# Nanobody variants against a Thalassospira polysaccharide deacetylase

The starting design was a 122-residue nanobody (VHH) that lay across a helical face and neighboring loops of its target, a polysaccharide deacetylase from Thalassospira. All structures and outcomes here were computed, by predicting each complex and assessing its interface, and none was measured.

Target sequence: MGTWDDLRAELDCWAQSDKHATMWWRDDDAVSPTPQLEEILSCERSYHVPLALAVIPGKVEIDLVERLVETLDTRVLQHGWRHENHAPADRKKQELDDVRSTESVLADVQSGFDVLTARFASRFLPVMVPPWNRIAPGVMAGLPDIGLRGVSTFGARTQPCPVPGLLQVNTHIDVIDWRGTRGFVGEAACLDAMIAHLHQRRTGAVDEDETTGLLTHHLVHDVPTTAFLHDLFSFEHSALNWQAIAGVFPWQ

Starting design: EVQLVESGGGVVQPGGSLRLSCAASGFTLSNYLMYWYRQAAGIERELIASISRRGSTYYADSVKGRFTISRDNSENTMYLQMNSLRAEDTGLYYCVKLDFAPGFFVEIRLVWGQGTLVTVSS

A model of the two together, with the target as the first chain:
């Protein structure tokens, strides 16, 4: 199981290669300025770690728009439309599904895109974060025509552009034990996931250019989760670089 | 040299109609997501209608059923047909192009026209 010393050893290898181990932070399900949201916004301010919030456009409240004006550079990504499950009961949850017509799903996506553009202006980056990290291939193929240029799900990407004009950059560390306690997954598990993707990037087992992503869900955080985030964001190494969110999705 | 020039605003009585035009130059209008926004005095700009590159349209609830966005690709012009006008429709109407900041893949830049004034009053 991963340790802080193991993380330092991996980052030493990045430094020896004169490369930066790039990281980014995505938090899902924001709609309003809750106390739990304030906790992660305080981390962006205190540690200067850029934060991408996947906002549910069909539920977003004006108070969130006003609150984010005061952040250093918190950016908004599109979290589907209303975060509603449209998958049959015998399949994993999915909002951007293949059961409804592709045109109907893309109409929802267009509505969300337009809402976020109007409310957040330059803070909105046109990146789709599908609810439950699942999206039907036909829906994904339609995202560029709407104006989306990025997609983010979970796990090492197999290719940078799943469709022309759409860059995929996922997250790779999930701090929540969804199948078990639904609390903190544990420090060793988080560090192991981080080390694994960084190591695979450095050795060529996965795409080296995919920035390693931390996935959080502020509304579900318990005390151990929050404590780990403070430890992680305060951890320093010359090779470790938390990227500005716009830079996570560069021109190819 | 991207320019968006709105026209067709004016004074109209409640229940009346106006047709706004947005002449685009320096780019091909049909290659971009285009918007109509409006701004009443003392209020933030409101997105009221959009037309996608494929021609799909979206309307804010406040105008749905009364306003129609359209475009004529041969004239490189977007339109807003406004029917059943109400006093609360009074405002400055903007044609807007969704674009991206130079050198950035995901940084949105909205390009605004100067606006055309619509006044609905008896």
């Amino acid at each position: 199981m991963g340790t802080w010393d193991d993380l330092r050893a991996e980052l030493d290898c990045w430094a020896q290669s004169d490369k930066h181990a790039t990281m980014w932070w995505r938090d899902d399900d924001a709609v309003s300025p809750t106390p739990q949201l304030e906790e992660i916004l305080s981390c962006e301010r205190s540690y200067h770690v850029p934060l991408a919030l996947a906002v549910i456009p069909g539920k977003v409240e004006i108070d969130l728009v006003e609150r984010l004006v005061e952040t250093l550079d918190t950016r908004v990504l599109q979290h589907g439309w209303r975060h509603e499950n449209h998958a049959p009961a015998d399949r994993k949850k999915q909002e951007l599904d293949d059961v409804r017509s592709t045109e109907s799903v893309l109409a929802d996506v267009q509505s969300g895109f337009d809402v976020l553009t109007a409310r957040f202006a330059s803070r909105f980056l046109p990146v789709m974060v599908p609810p439950w990290n699942r999206i039907a291939p036909g829906v994904m193929a339609g995202l560029p025509d709407i104006g989306l240029r990025g997609v983010s799900t979970f796990g090492a990407r197999t290719q940078p552009c799943p469709v022309p004009g759409l860059l995929q950059v996922n997250t790779h560390i999930d701090v929540i034990d969804w199948r078990g306690t639904r609390g903190f997954v544990g420090e060793a598990a988080c560090l192991d996931a981080m080390i694994a993707h960084l190591h695979q990037r450095r050795t060529g087992a996965v795409d080296e250019d995919e920035t390693t992503g931390l996935l959080t869900h502020h509304l579900v955080h318990d005390v151990p989760t929050t404590a780990f985030l403070h430890d992680l964001f305060s951890f320093e190494h010359s090779a470790l670089n938390w990227q500005a969110i716009a830079g996570v999705f560069p021109w190819q | 040299e991207v320019q968006l020039v709105e026209s067709g605003g004016g004074v109209v009585q409640p229940g009346g109609s106006l047709r706004l035009s947005c002449a685009a130059s320096g780019f091909t209008l049909s290659n971009y997501l285009m918007y109509w926004y409006r701004q009443a005095a003392g209020i933030e700009r409101e997105l009221i209608a959009s037309i996608s590159r494929r021609g799909s349209t979206y309307y804010a609830d406040s105008v749905k059923g009364r306003f129609t966005i359209s475009r004529d690709n041969s004239e490189n012009t977007m339109y807003l047909q406004m029917n059943s006008l109400r006093a609360e429709d009074t405002g400055l109407y903007y044609c807007v192009k969704l674009d991206f900041a130079p050198g950035f893949f995901v940084e949105i830049r909205l390009v605004w026209g100067q606006g055309t004034l619509v006044t609905v009053s008896s």

Residues are numbered sequentially along each chain, not by an antibody scheme. The binder's Leu33 and Tyr35 (CDR1), Leu47 (framework), and Ser50 and Tyr58 (CDR2) met the target helix carrying Phe113 and Asp114. Arg53 and Arg54 of CDR2 reached target Asp145. CDR3 spread Phe100, Phe105, Val106 and Ile108 over a largely nonpolar target surface that included Pro126, Leu167 and Phe249. Each trial was made on, and compared with, the best design so far, called the template.

Trial 1. F105E replaced a CDR3 phenylalanine that nestled among target Arg149, Leu167, Phe249, Pro250 and Trp251 and hydrogen-bonded to Arg149 through its backbone. The variant was a far poorer predicted binder and was dropped. It could not be placed reliably on the target. A carboxylate probably could not stand in for a ring in this mostly hydrophobic site, even with an arginine nearby.

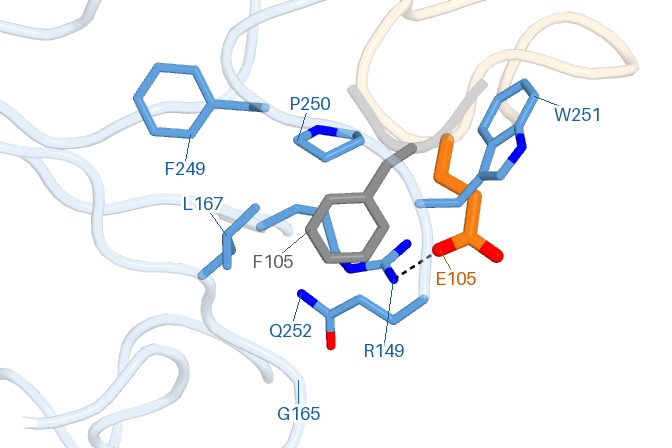
The F105E site, with the old side chain in gray, the new one in orange, and target residues including Arg149, Leu167, Phe249 and Trp251 in blue. Dashes in these pictures mark polar contacts in a single prediction; a bond that most other predictions lack is treated as absent in the text.

Trial 2. R53Q+R54S changed adjacent CDR2 arginines that both rested against target Asp145. Arg53 also hydrogen-bonded to the backbone of target Pro144 and Asp145, while Arg54 formed a salt bridge with Asp145. The pair was computed to be strongly unfavorable, and the template stood. No dependable binding geometry emerged. Losing positive charge beside the aspartate was a likely cause, although the trial did not separate the substitutions.

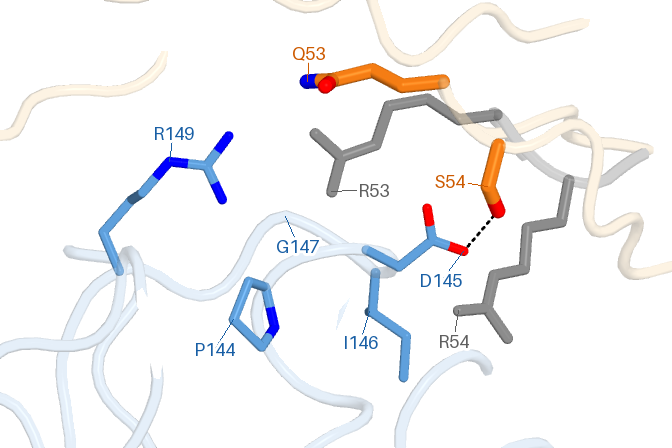
R53Q+R54S beside target Pro144, Asp145, Ile146, Gly147 and Arg149.

Trial 3. F104E altered a CDR3 residue that only grazed target Arg149 and Trp251. The result was a much poorer predicted binder, which was set aside. Its position on the target was uncertain, and the faint original contacts did not explain so large a loss. The ring may have helped to shape the loop next to binder Phe105.

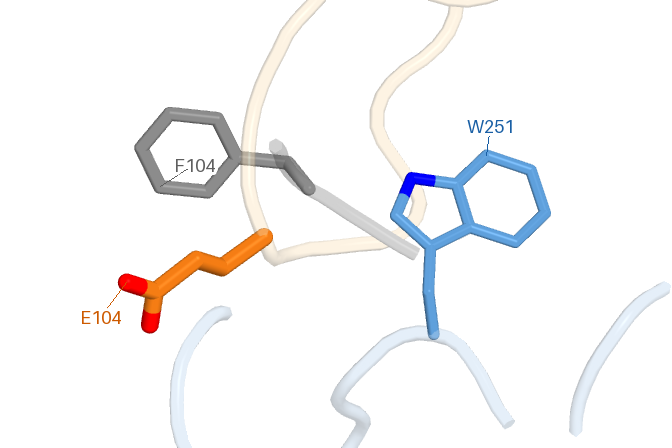
F104E next to target Trp251.

Trial 4. Y35F+E107I combined substitutions in CDR1 and CDR3. Tyr35 had lain against target Asp114 and Thr117, hydrogen-bonding to the aspartate, and Glu107 had touched target Ala246 and formed a salt bridge with target Arg75. Together the changes gave a better predicted binder, which became the template. Phe35 only brushed Asp114 and Thr117, Ile107 kept the Ala246 contact, and binder Ser50 gained a hydrogen bond to target Gln110. The lost polar interactions may not have repaid the cost of shedding water, but neither substitution could be credited alone.

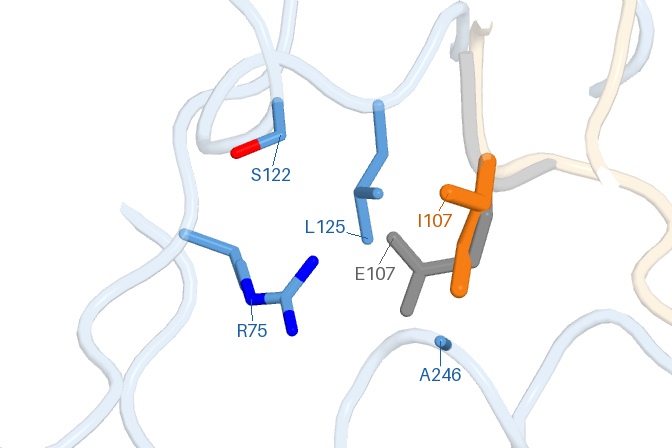
E107I with target Arg75, Ser122, Leu125 and Ala246.

Trial 5. R53Y exchanged an arginine that, in the new template, hydrogen-bonded to the backbone of target Pro144 and lay against target Asp145 in a salt bridge. This was computed to be highly unfavorable and was not kept. Tyr53 still touched Asp145 but made neither polar interaction, and the bond from binder Ser50 to target Gln110 disappeared. As trial 2 had suggested, this site seemed to need a positively charged hydrogen-bond donor.

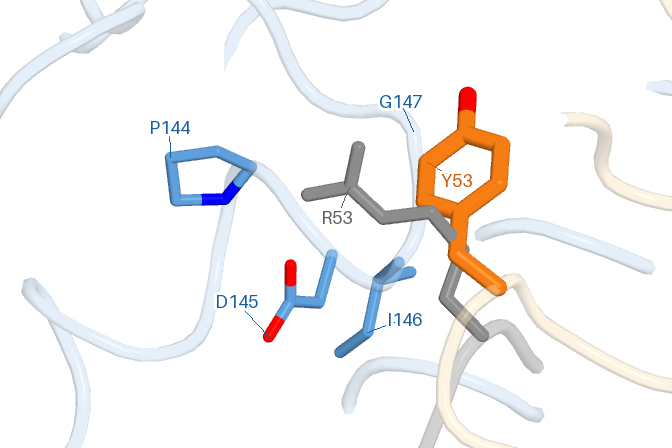
R53Y beside target Pro144, Asp145, Ile146 and Gly147.

Trial 6. Y58F removed the hydroxyl from a CDR2 tyrosine that leaned on target Ser111 and Asp114. Predicted binding was about the same, so the template retained Tyr58. Phe58 held those contacts and also reached target Gln110. The ring apparently did the packing against the helix, with little help from the hydroxyl.

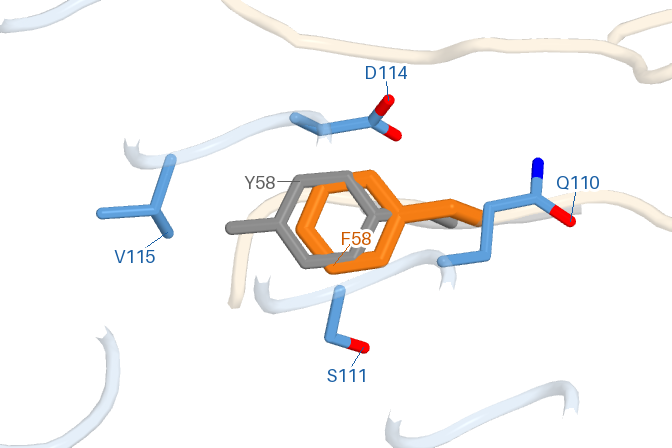
Y58F with target Gln110, Ser111, Asp114 and Val115.

Trial 7. D99S replaced a CDR3 aspartate that had no consistent contact with the target. The substitution was computed to be roughly neutral and was not carried forward. Ser99 found no lasting partner either, which suggested that the charge here mattered little to the interface.

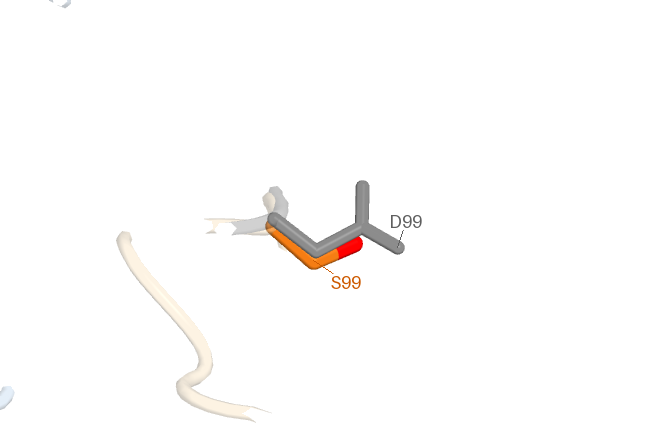
The D99S site, with no target residue near enough to be drawn.

Trial 8. F104G removed the side chain of binder Phe104, which still just skimmed target Arg149 and Trp251. A far poorer predicted binder resulted, leaving the template unchanged. As with glutamate, no trustworthy placement was obtained. Because glycine is uncharged, an added negative charge could not account for both losses. The missing ring was a more plausible common cause, perhaps compounded here by a more flexible backbone.

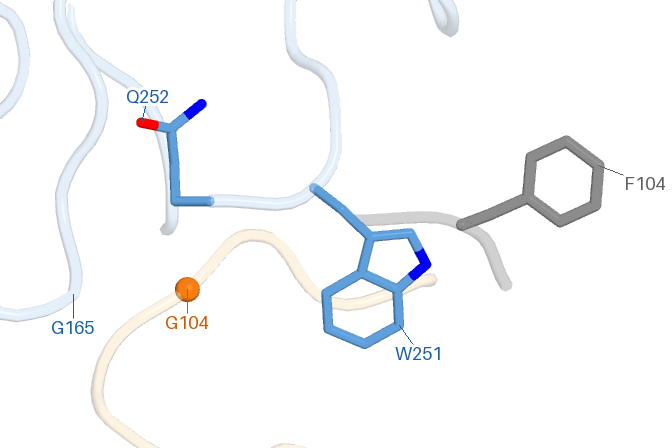
F104G laid onto the earlier design's pose, near target Gly165, Trp251 and Gln252.

Trial 9. S56L changed a CDR2 serine whose backbone hydrogen-bonded to target Gln110. It was computed to be strongly favorable, and the variant became the template. Leu56 preserved that bond and settled against target Glu103 and Leu106. Elsewhere, binder Ser52 gained a hydrogen bond to Gln110, while binder Arg53 lost its bond to the backbone of target Pro144. The larger nonpolar side chain probably helped by covering helix surface that serine could not reach.

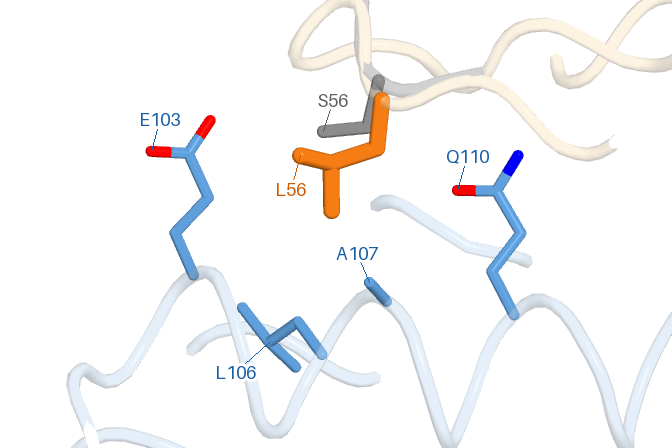
S56L with target Glu103, Leu106, Ala107 and Gln110.

Trial 10. F104H put histidine in place of the CDR3 phenylalanine that lightly touched target Arg149 and Trp251. The variant was a comparable predicted binder, and Phe104 stayed in the template. His104 made the same glancing contacts. Set beside glutamate and glycine, this suggested that a flat aromatic ring was the useful feature, even a smaller and more polar one.

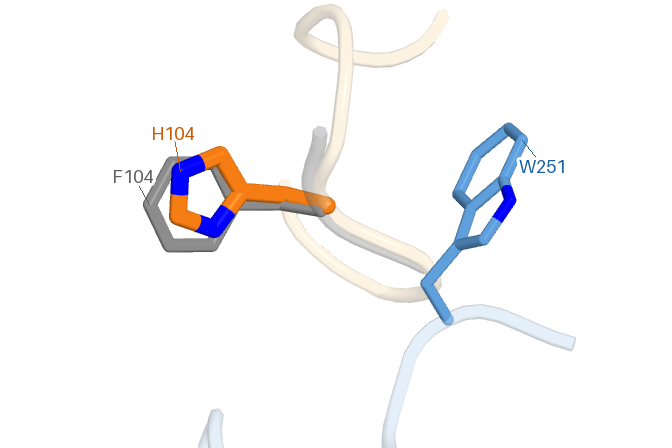
F104H next to target Trp251.

Trial 11. F104R introduced arginine at the same binder position, on the fringe of target Arg149 and Trp251. The change was computed to be very unfavorable and was discarded. Arg104 kept only a faint contact with Trp251, a difference too small to explain the outcome. A flexible, charged chain may have supported the loop less well than an aromatic ring, and repulsion from target Arg149 was also possible.

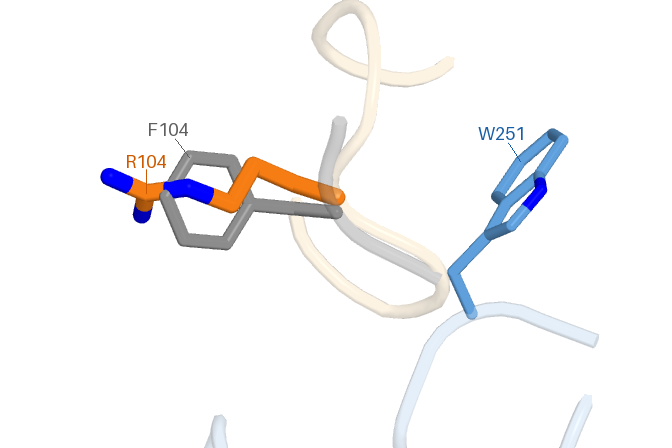
F104R next to target Trp251.

Trial 12. L33K replaced a CDR1 leucine that sat against target Phe113. The lysine variant was a better predicted binder and was adopted as the template. Lys33 kept that contact, reached target Ile146, hydrogen-bonded to target Gln110 and formed a salt bridge with target Asp114. The binder's Leu56 and Tyr58 now pressed against Gln110, while its Ser50 and Ser52 lost their hydrogen bonds to it. Lysine likely suited this mixed site because its hydrocarbon stem could pack as leucine had while its charged tip found polar partners.

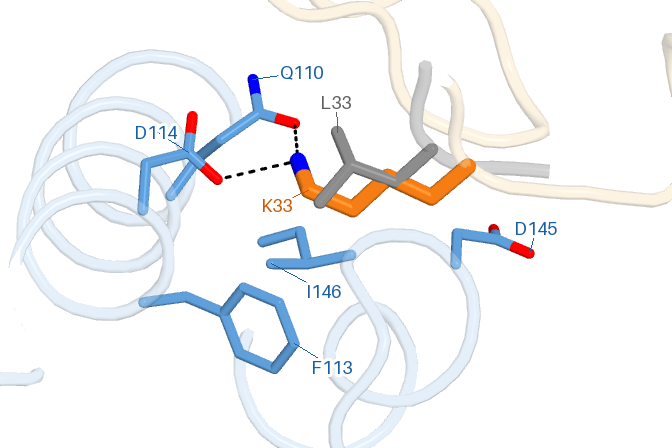
L33K among target Gln110, Phe113, Asp114, Asp145 and Ile146.

Trial 13. V106Y enlarged a CDR3 valine that was tucked among target Leu125, Pro126, Ala246 and Phe249. This made a poorer predicted binder, so valine was retained. Tyr106 kept only Phe249 of those partners and met target Arg149 and Leu167 instead. Binder Phe105 lost its backbone hydrogen bond to Arg149 and its contact with target Pro250, binder Ile107 left Ala246, and binder Arg53 came close to the like charge of Arg149. The ring was probably too bulky for the valine's niche and displaced its neighbors.

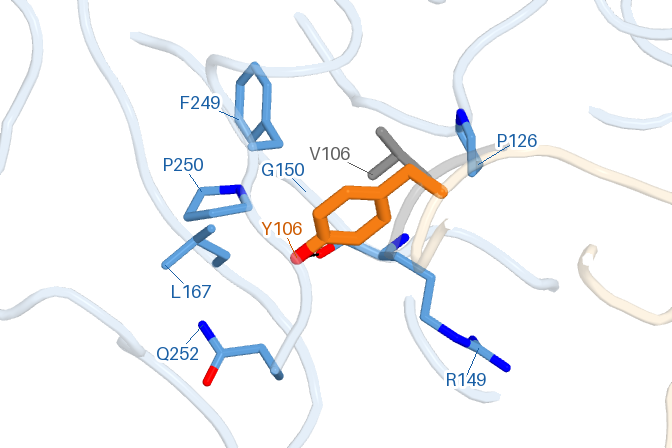
V106Y with target residues including Pro126, Arg149, Leu167, Phe249 and Pro250.

Trial 14. G103K added a long, charged side chain at a CDR3 glycine that scarcely met target Trp251. Computed binding was essentially unchanged, and the template kept glycine. Lys103 made the same marginal contact, presumably because it sat at the rim of the interface, with room to spare but little to engage.

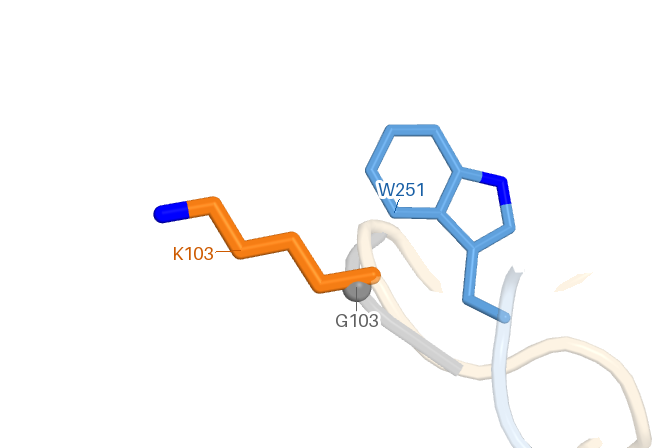
G103K next to target Trp251.

The best design overall was the template from trial 12, carrying L33K+Y35F+S56L+E107I. It was a far better predicted binder than the starting design, and its interface was modelled with confidence.

Final design: EVQLVESGGGVVQPGGSLRLSCAASGFTLSNYKMFWYRQAAGIERELIASISRRGLTYYADSVKGRFTISRDNSENTMYLQMNSLRAEDTGLYYCVKLDFAPGFFVIIRLVWGQGTLVTVSS

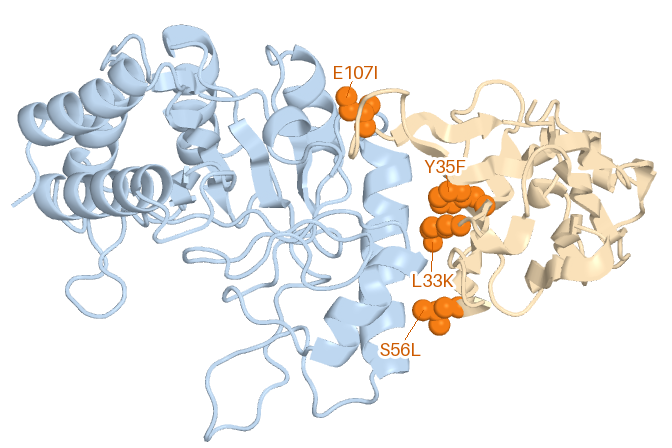
The whole final complex, with the target in pale blue, the binder in pale orange, and side chains that differ from the start as orange spheres.

Along the target's helical face, the predictions favored a lysine at binder position 33 to engage target Gln110, Phe113 and Asp114, a nonpolar side chain such as leucine at 56 to cover target Leu106, and either tyrosine or phenylalanine at 58. Opposite target Asp145 they favored keeping the binder's Arg53 and Arg54, although only Arg53 was tested alone. Nonpolar residues at binder positions 35 and 107 were preferred as a pair.

Over the target's loops, the predictions favored a hydrophobic CDR3, with phenylalanine at 105, a compact side chain such as valine at 106, and an aromatic ring at 104 despite its sparse contacts. The binder's Leu98, Phe100, Ile108 and Leu110 also lined the interface but were not varied, while positions 99 and 103 tolerated the substitutions tried. The changes to avoid, by these predictions, were a charged residue or glycine at 104, an acid at 105, a bulky ring at 106, and loss of the arginine at 53.